Nanobody design against a cyanobacterial DUF4351 protein

The target was a DUF4351 domain-containing protein from Cyanobacteriota, possibly just one domain of it. The site combined a stretch of strands with neighbouring helices, and the binder was a 126-residue nanobody. All structures and binding outcomes here were computer predictions, and none was measured.

Target sequence: MTPAVVKPSSWLTTGIRVEKVNNLNLFKFTDELGLRMQELLDKKKADSLTPEEAAQLEAIGELDVIFSYINAIIASQA

Starting nanobody: QVQLQESGGGLVQAGGSLTLSCAVSGLTFDIKVMGWFRQAPGKEREFVAAIYVSFGIDYYTDSVKGRFTISRDNAKNTVFLQMNSLKPEDTAVYYCAAAVFYGGRIYLGDDAYDYWGQGTQVTVSS

Backbone model:
Amino acid sequence: MTPAVVKPSSWLTTGIRVEKVNNLNLFKFTDELGLRMQELLDKKKADSLTPEEAAQLEAIGELDVIFSYINAIIASQA
Amino acid sequence: QVQLQESGGGLVQAGGSLTLSCAVSGLTFDIKVMGWFRQAPGKEREFVAAIYVSFGIDYYTDSVKGRFTISRDNAKNTVFLQMNSLKPEDTAVYYCAAAVFYGGRIYLGDDAYDYWGQGTQVTVSS
């Protein structure tokens, strides 16, 4: 397949890091992934996303929700 | 810019209930996360609850889980904190906060939020 399938998991090894907050190991985006997500959002607001870029934004957004939820579980059990 | 105004604070007896409201105005961006924080005298401001607006996922600090509920009225740009079974240790100034930027932030920390209200006092008597 010439175009790569964009999956949320494609960003796990390069886009996610763990940070210690209040003695909890919580997940956040790298600066690079955060900036990429902001760039795609700006393009969406300008109605200039390509289909590939829209798929990337959707995948990154799923990661944001998943790790935010995981962080909430971790914090609620501490 | 986005402005947040809390209301609904006051004096209530232990075991009682209050509903806090946070009215959001000046909206020029999508709000991504709404949060509630509280600060008791002489203590650091602490996380209470948050809601990820786009997906309706909410979460709470352990000491309020099962007693407090965060919710949102999309039509009126208002966020609520329903506080039930209040205890004297819930006494604090309560702040609402909003994050409008993405970035995979840790929304348990107050540094993840872009806009803050001025606070409303909640006092729970025994």

Residues are numbered sequentially along each chain, without an antibody numbering scheme, and substitutions always refer to the binder. At the start, binder CDR2 residues Y52, F55, I57 and Y59 lay against the target's helical S68, V65, Y69 and A72, respectively. In CDR3, G104 formed a backbone-to-backbone hydrogen bond with target F29, I106 covered target strand residues E19, V21, L26, F27 and K28, and L108 rested on target L26. Each mutant was made from, and compared with, the best design so far, called the current lead.

Mutant 1. Y59D with G103T was predicted to impair binding. Y59 had rested on target A72, while G103 had only grazed target F29, G34 and M37. The mutant could not be placed reliably. A carboxylate may have been a poor partner for the alanine methyl group, though the threonine could also have contributed.

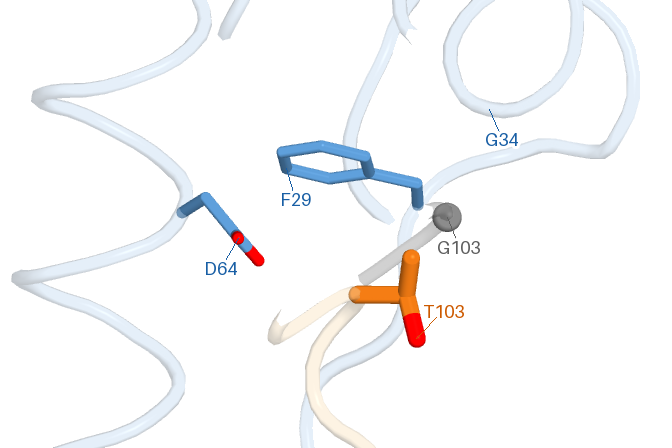
G103T near target F29, G34 and D64, with the old side chain gray, the new one orange and target residues blue. In every panel, a dashed line is a polar contact in that particular model; the description keeps to bonds found in a majority of the models.

Mutant 2. F55W, G103R and G104A left predicted binding about the same. W55 extended from target V65 onto S68 and Y69, and R103 hydrogen-bonded to target Q38 and, through its backbone, D64. A104 still touched target F29 but traded its backbone bond there for bonds to target D64 and S68, while binder I106 lost target K28. Gains and losses may have cancelled, and the starting design remained the current lead.

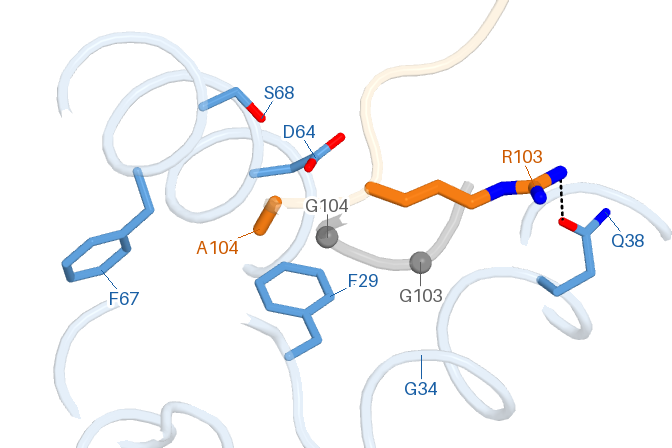
G103R and G104A among target F29, Q38, D64 and S68.

Mutant 3. Combining G103S and G104R was predicted to impair binding, and no dependable complex emerged. G104 had paired with the backbone of target F29, where a long arginine may have been hard to accommodate. Its effect could not be separated from the serine's.

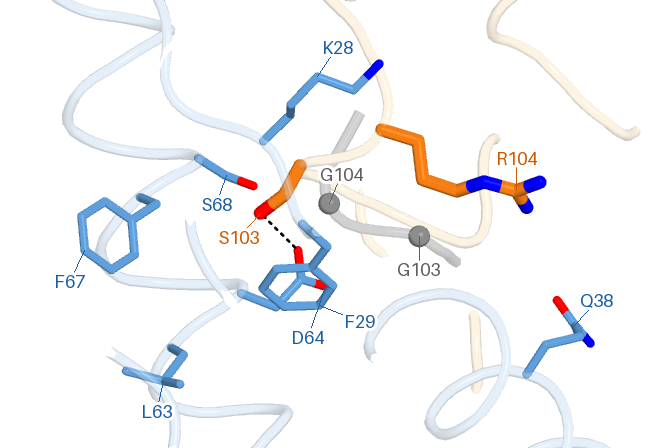
G103S and G104R near target K28, F29, D64 and S68.

Mutant 4. With Y52N, G103I and L108D, the prediction was for impaired binding. Y52 had leaned on target S68, L108 had met target L26, and G103 had made only faint contact. The new arrangement was uncertain. Shrinking the aromatic residue and putting a charge beside a target leucine were both plausible costs.

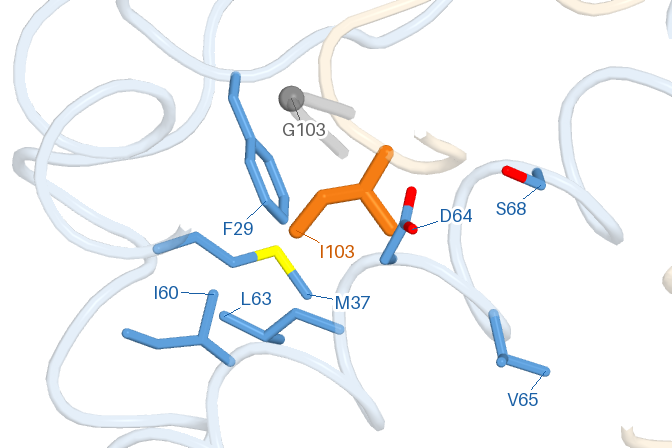
G103I, overlaid on the earlier pose, near target F29, M37 and D64.

Mutant 5. Y102F, G103P and R105P, all in CDR3, were predicted to impair binding. Y102 had brushed target M37, Q38, L41 and D64, G103 was similarly peripheral, and R105 had no stable partner. The mutant found no convincing position, perhaps because prolines on either side of binder G104 restricted the backbone that paired with the target strand.

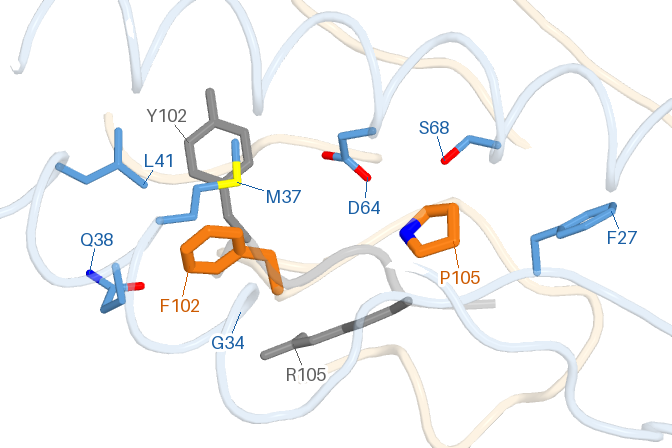
Y102F and R105P, overlaid on the earlier pose, with target F27, M37, Q38 and D64.

Mutant 6. Y59I with F101H was predicted to improve binding greatly. Y59 had sat on target A72, whereas I59 lay farther along the helix on A75 and S76. H101, like the phenylalanine, only skimmed target Q38. A compact hydrophobic side chain may have suited those small helix residues, but neither substitution was tested alone. Both were carried into the current lead.

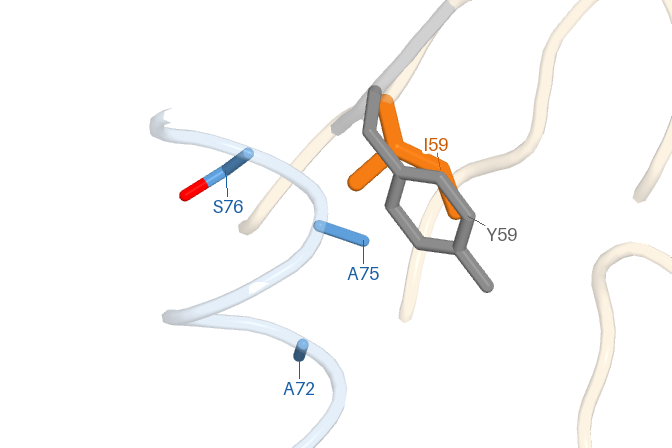
Y59I beside target A72, A75 and S76, with the old binder overlaid on the new pose.

Mutant 7. I59Y, H101G and G109P were predicted to impair binding severely, leaving no reliable complex. The reversion removed the isoleucine from target A75 and S76. H101 had hardly met target Q38 and G109 had no lasting contact, so any harm from those substitutions may have come through the shape of CDR3.

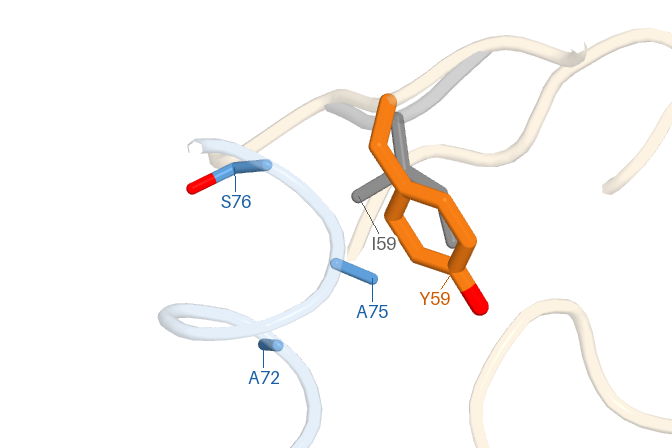
I59Y, overlaid on the earlier pose, beside target A72, A75 and S76.

Mutant 8. Predicted binding was essentially unchanged by F55W and R105K. In the current lead, F55 already covered target V65, S68 and Y69, and tryptophan covered the same residues. K105 kept both the arginine's positive charge and its marginal contact with target N71. Neither substitution was kept at this point.

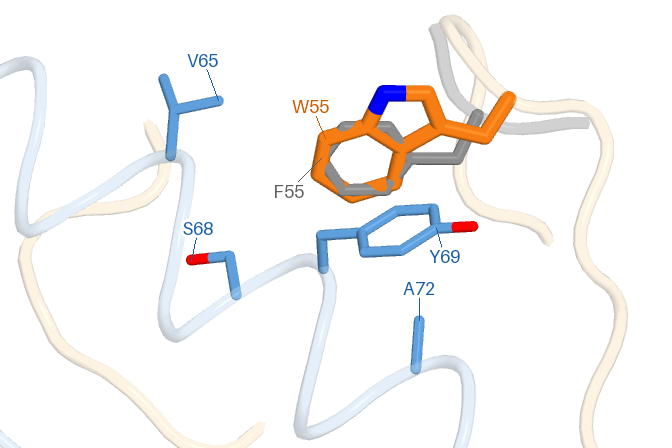
F55W against target V65, S68, Y69 and A72.

Mutant 9. I59Y, L108F and D110E were together predicted to impair binding. Y59 retained the isoleucine's contacts with target A75 and S76, and F108 added target L24 and A75 to the leucine's V21, N22 and L26. Binder Y52 gained target S68, while position 110 still had no steady partner. The contacts did not explain the decline, and a broader footprint was no guarantee of a better prediction.

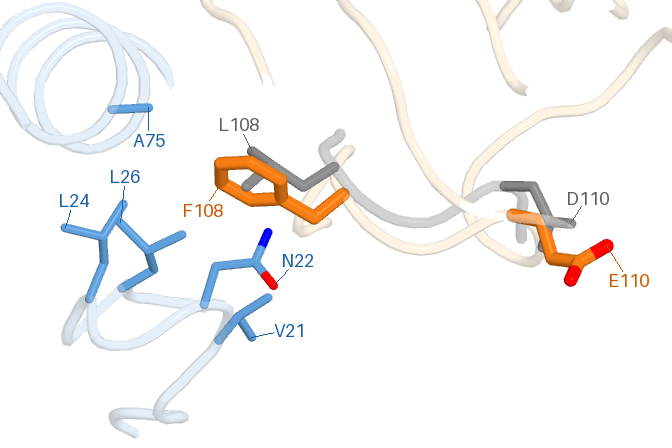
L108F and D110E, with target V21, N22, L24, L26 and A75.

Mutant 10. F29L in the binder's CDR1, with I57S and I106R, was predicted to impair binding sharply. Binder F29 had no consistent contact, but I57 had lain against target Y69, A72 and I73, and I106 against target E19, V21, L26 and K28. No trustworthy pose remained. Polar replacements probably cost hydrophobic contact on both helix and strands, even with target E19 available as a partner for arginine.

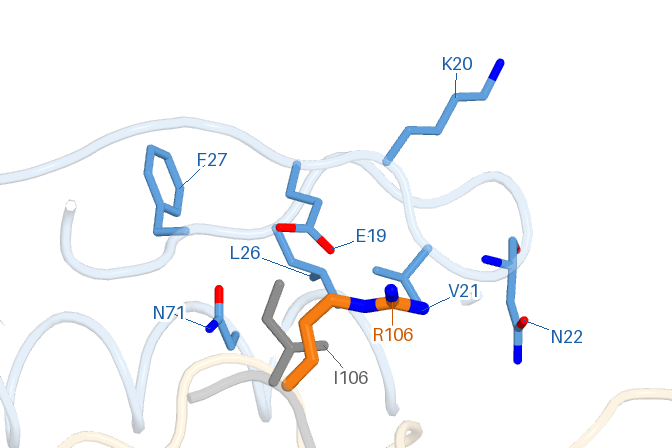
I106R, overlaid on the earlier pose, near target E19, V21, L26 and F27.

Mutant 11. F55W, Y102K and G103I were predicted to improve binding. W55 kept target S68 and Y69 but left V65, and K102 gave up the tyrosine's contacts with target D64 and S68. Position 103 exchanged a backbone hydrogen bond to target D64 for side-chain contact with target M37. That hydrophobic pairing was a plausible source of the gain, although it was not isolated, and G103I had also been part of mutant 4. All three substitutions entered the current lead.

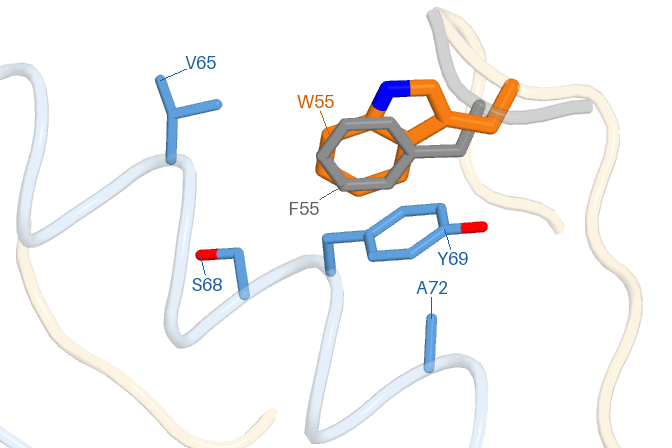
F55W beside target V65, S68, Y69 and A72.

Mutant 12. D58R with K102G made no appreciable difference to predicted binding. Despite the charge reversal, position 58 still only grazed target S76. G102 came lightly against target M37 and D64, where the lysine had no stable partner. Both side chains appeared peripheral, and the current lead was retained.

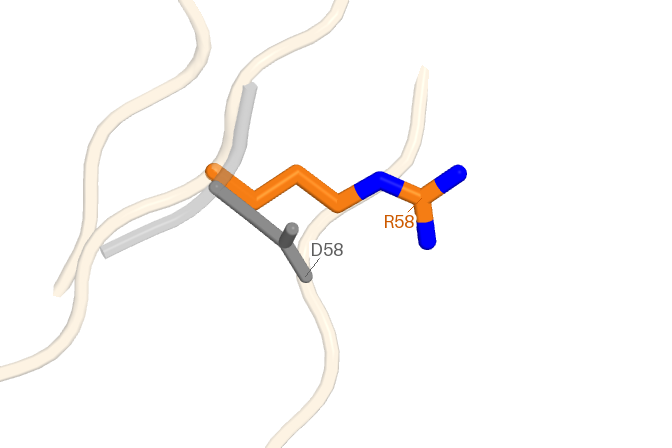
D58R, with no target residue close enough to be drawn.

Mutant 13. For W55M, I103V and L108F, binding was predicted to be heavily impaired. W55 had covered target S68 and Y69, I103 had reached target M37, and L108 had met target V21, N22 and L26. The mutant could not be positioned with confidence. All three replacements were hydrophobic, suggesting that size and shape mattered too.

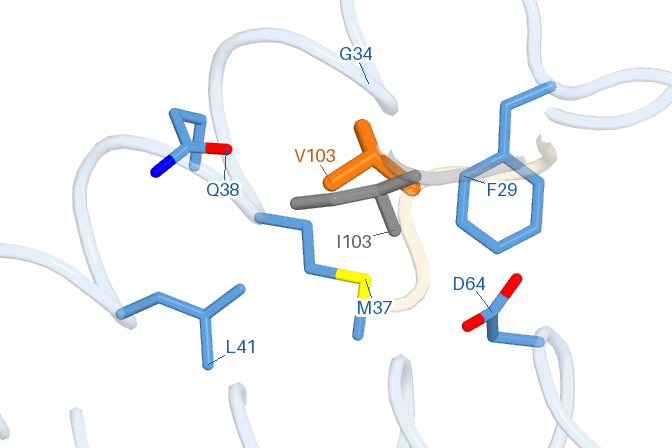
I103V among target F29, M37, Q38 and L41.

Mutant 14. I59K, I106N and L108T were predicted to impair binding substantially, and the binding mode became uncertain. I59 had rested on target A75 and S76, while I106 and L108 had shared the strand surface around target V21 and L26. Charged or polar side chains were probably poor substitutes on these largely nonpolar patches.

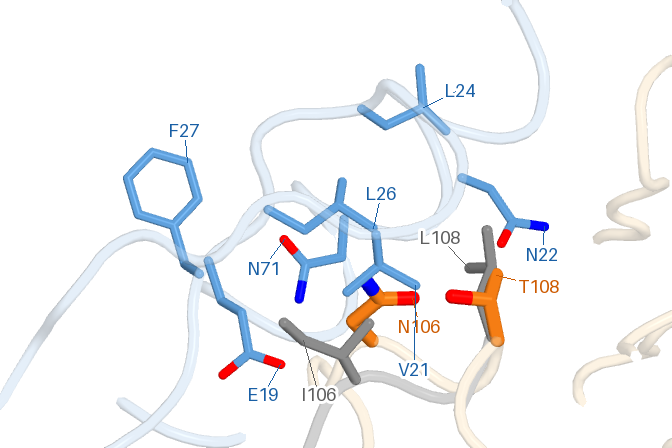
I106N and L108T, overlaid on the earlier pose, near target V21, N22, L26 and F27.

Mutant 15. D58R, K102G and R105K were predicted to improve binding. R58 stayed marginal at target S76, G102 brushed target D64, and K105 added a faint contact with target F27 to the one with N71. The clearer change was at binder I103, which gained target Q38 and L41, suggesting that the loop had settled differently. Only R105K distinguished this mutant from mutant 12, yet it had brought no gain in mutant 8, so its benefit seemed to depend on the surrounding sequence. All three were carried into the current lead.

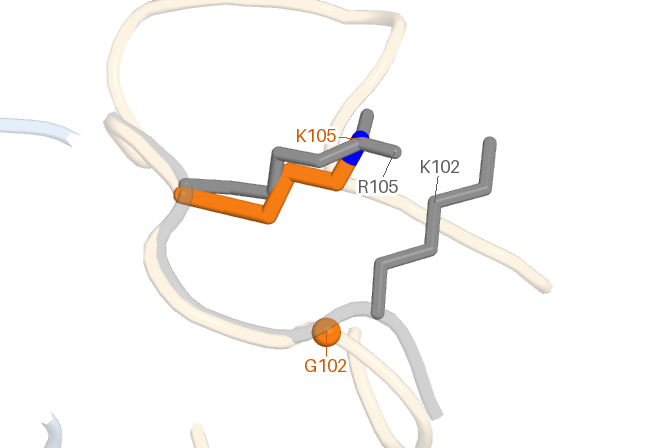
R105K and K102G, with no target residue close enough to be drawn.

Mutant 16. G104S with L108R was predicted to impair binding markedly. G104 had made backbone hydrogen bonds to target F29 and D64, and L108 had lain on target N22 and L26. No credible complex was obtained. Serine may have disturbed the backbone pairing, or arginine may have placed charge against a nonpolar surface.

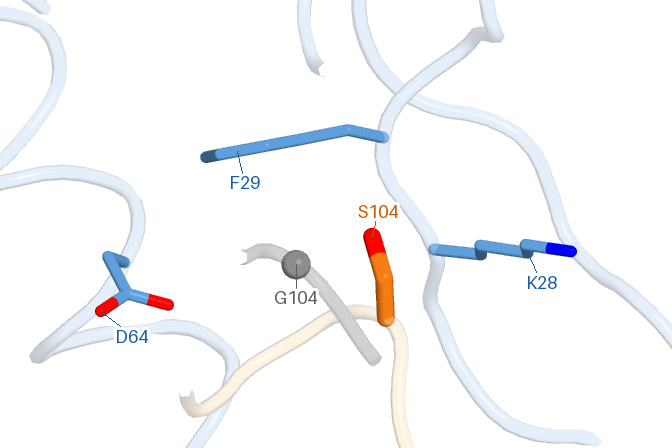
G104S near target K28, F29 and D64.

Mutant 17. A large impairment of binding was predicted for Y52T, I103A and I106L. T52 scarcely reached target A72, on which the tyrosine had rested. A103 lost the isoleucine's contacts with target F29, M37, Q38 and L41, making a backbone bond to D64 instead, and L106 lost target F27. Binder G104 also lost its bond to target F29, and L108 left target N22. New contacts from binder I59 to target A72, and hydrogen bonds from binder G102 and Y107 to target D64 and S68, respectively, apparently could not compensate.

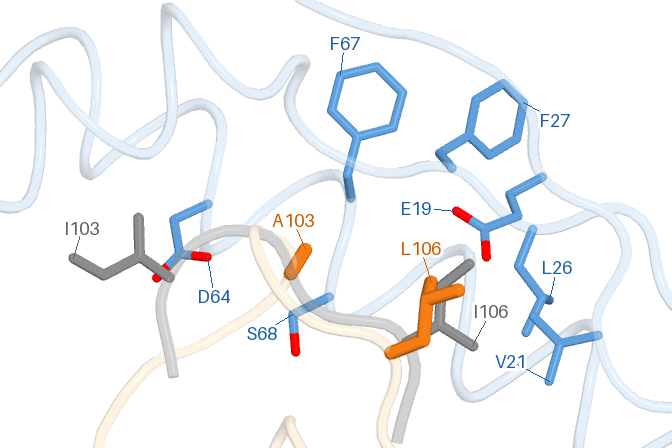
I103A and I106L with target V21, L26, F27 and D64.

Mutant 18. Y52F, I106Y and L108Q were predicted to impair binding strongly, with no well-defined pose. Y52 had touched target A72, I106 had spanned the target strands from E19 to K28, and L108 had met target N22 and L26. A bulky ring and a polar amide may have fitted the strands poorly, though loss of the Y52 hydroxyl could not be excluded.

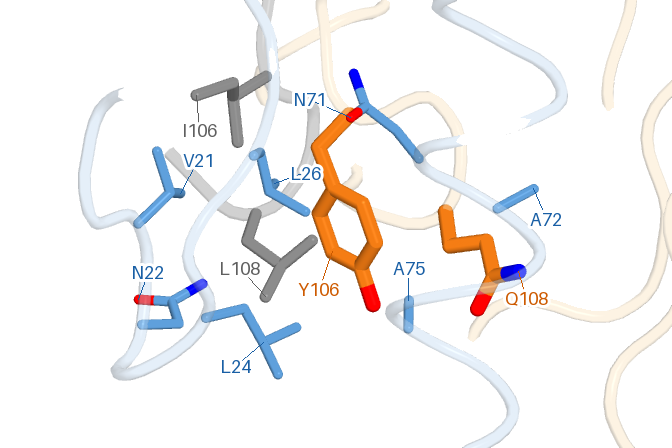
I106Y and L108Q, overlaid on the earlier pose, near target V21, N22, L24 and L26.

The best design overall was mutant 15, which carried F55W, D58R, Y59I, F101H, Y102G, G103I and R105K relative to the start. It was predicted to bind far better than the starting nanobody, with a confidently modelled interface.

Final sequence: QVQLQESGGGLVQAGGSLTLSCAVSGLTFDIKVMGWFRQAPGKEREFVAAIYVSWGIRIYTDSVKGRFTISRDNAKNTVFLQMNSLKPEDTAVYYCAAAVHGIGKIYLGDDAYDYWGQGTQVTVSS

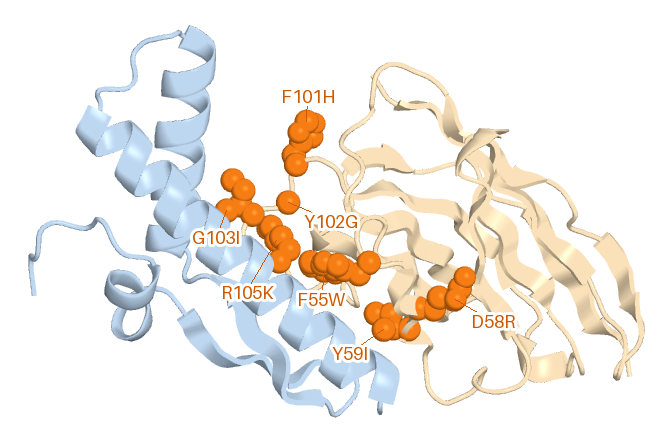
The final complex, with the target pale blue, the binder pale orange and side chains that differ from the start as orange spheres.

Against this target, the predictions favored hydrophobic coverage of both helices and strands, although every mutant combined substitutions, so individual preferences remained inferences. In CDR2, they favored aromatic residues at 52, against target A72, and at 55, against target S68 and Y69. Isoleucine suited both 57, on target Y69, A72 and I73, and 59, on target A75 and S76.

In CDR3, they favored isoleucine at 103 against target F29, M37, Q38 and L41, and glycine at 104 for backbone bonds to target F29 and D64. I106 and L108 supplied aliphatic cover around target V21 and L26. The final model also had a salt bridge from binder K32 to target D64 and a hydrogen bond from framework K65 to the backbone of target A78, neither tested by substitution. Binder positions 58, 102 and 105 tolerated some variation.

The predictions argued against polar or charged residues at binder 57, 59, 106 and 108, aromatic rings at 106 and 108, prolines in CDR3, and trimming the side chains at 52 or 103. Extra hydrogen bonds did not appear to make up for lost hydrophobic contact.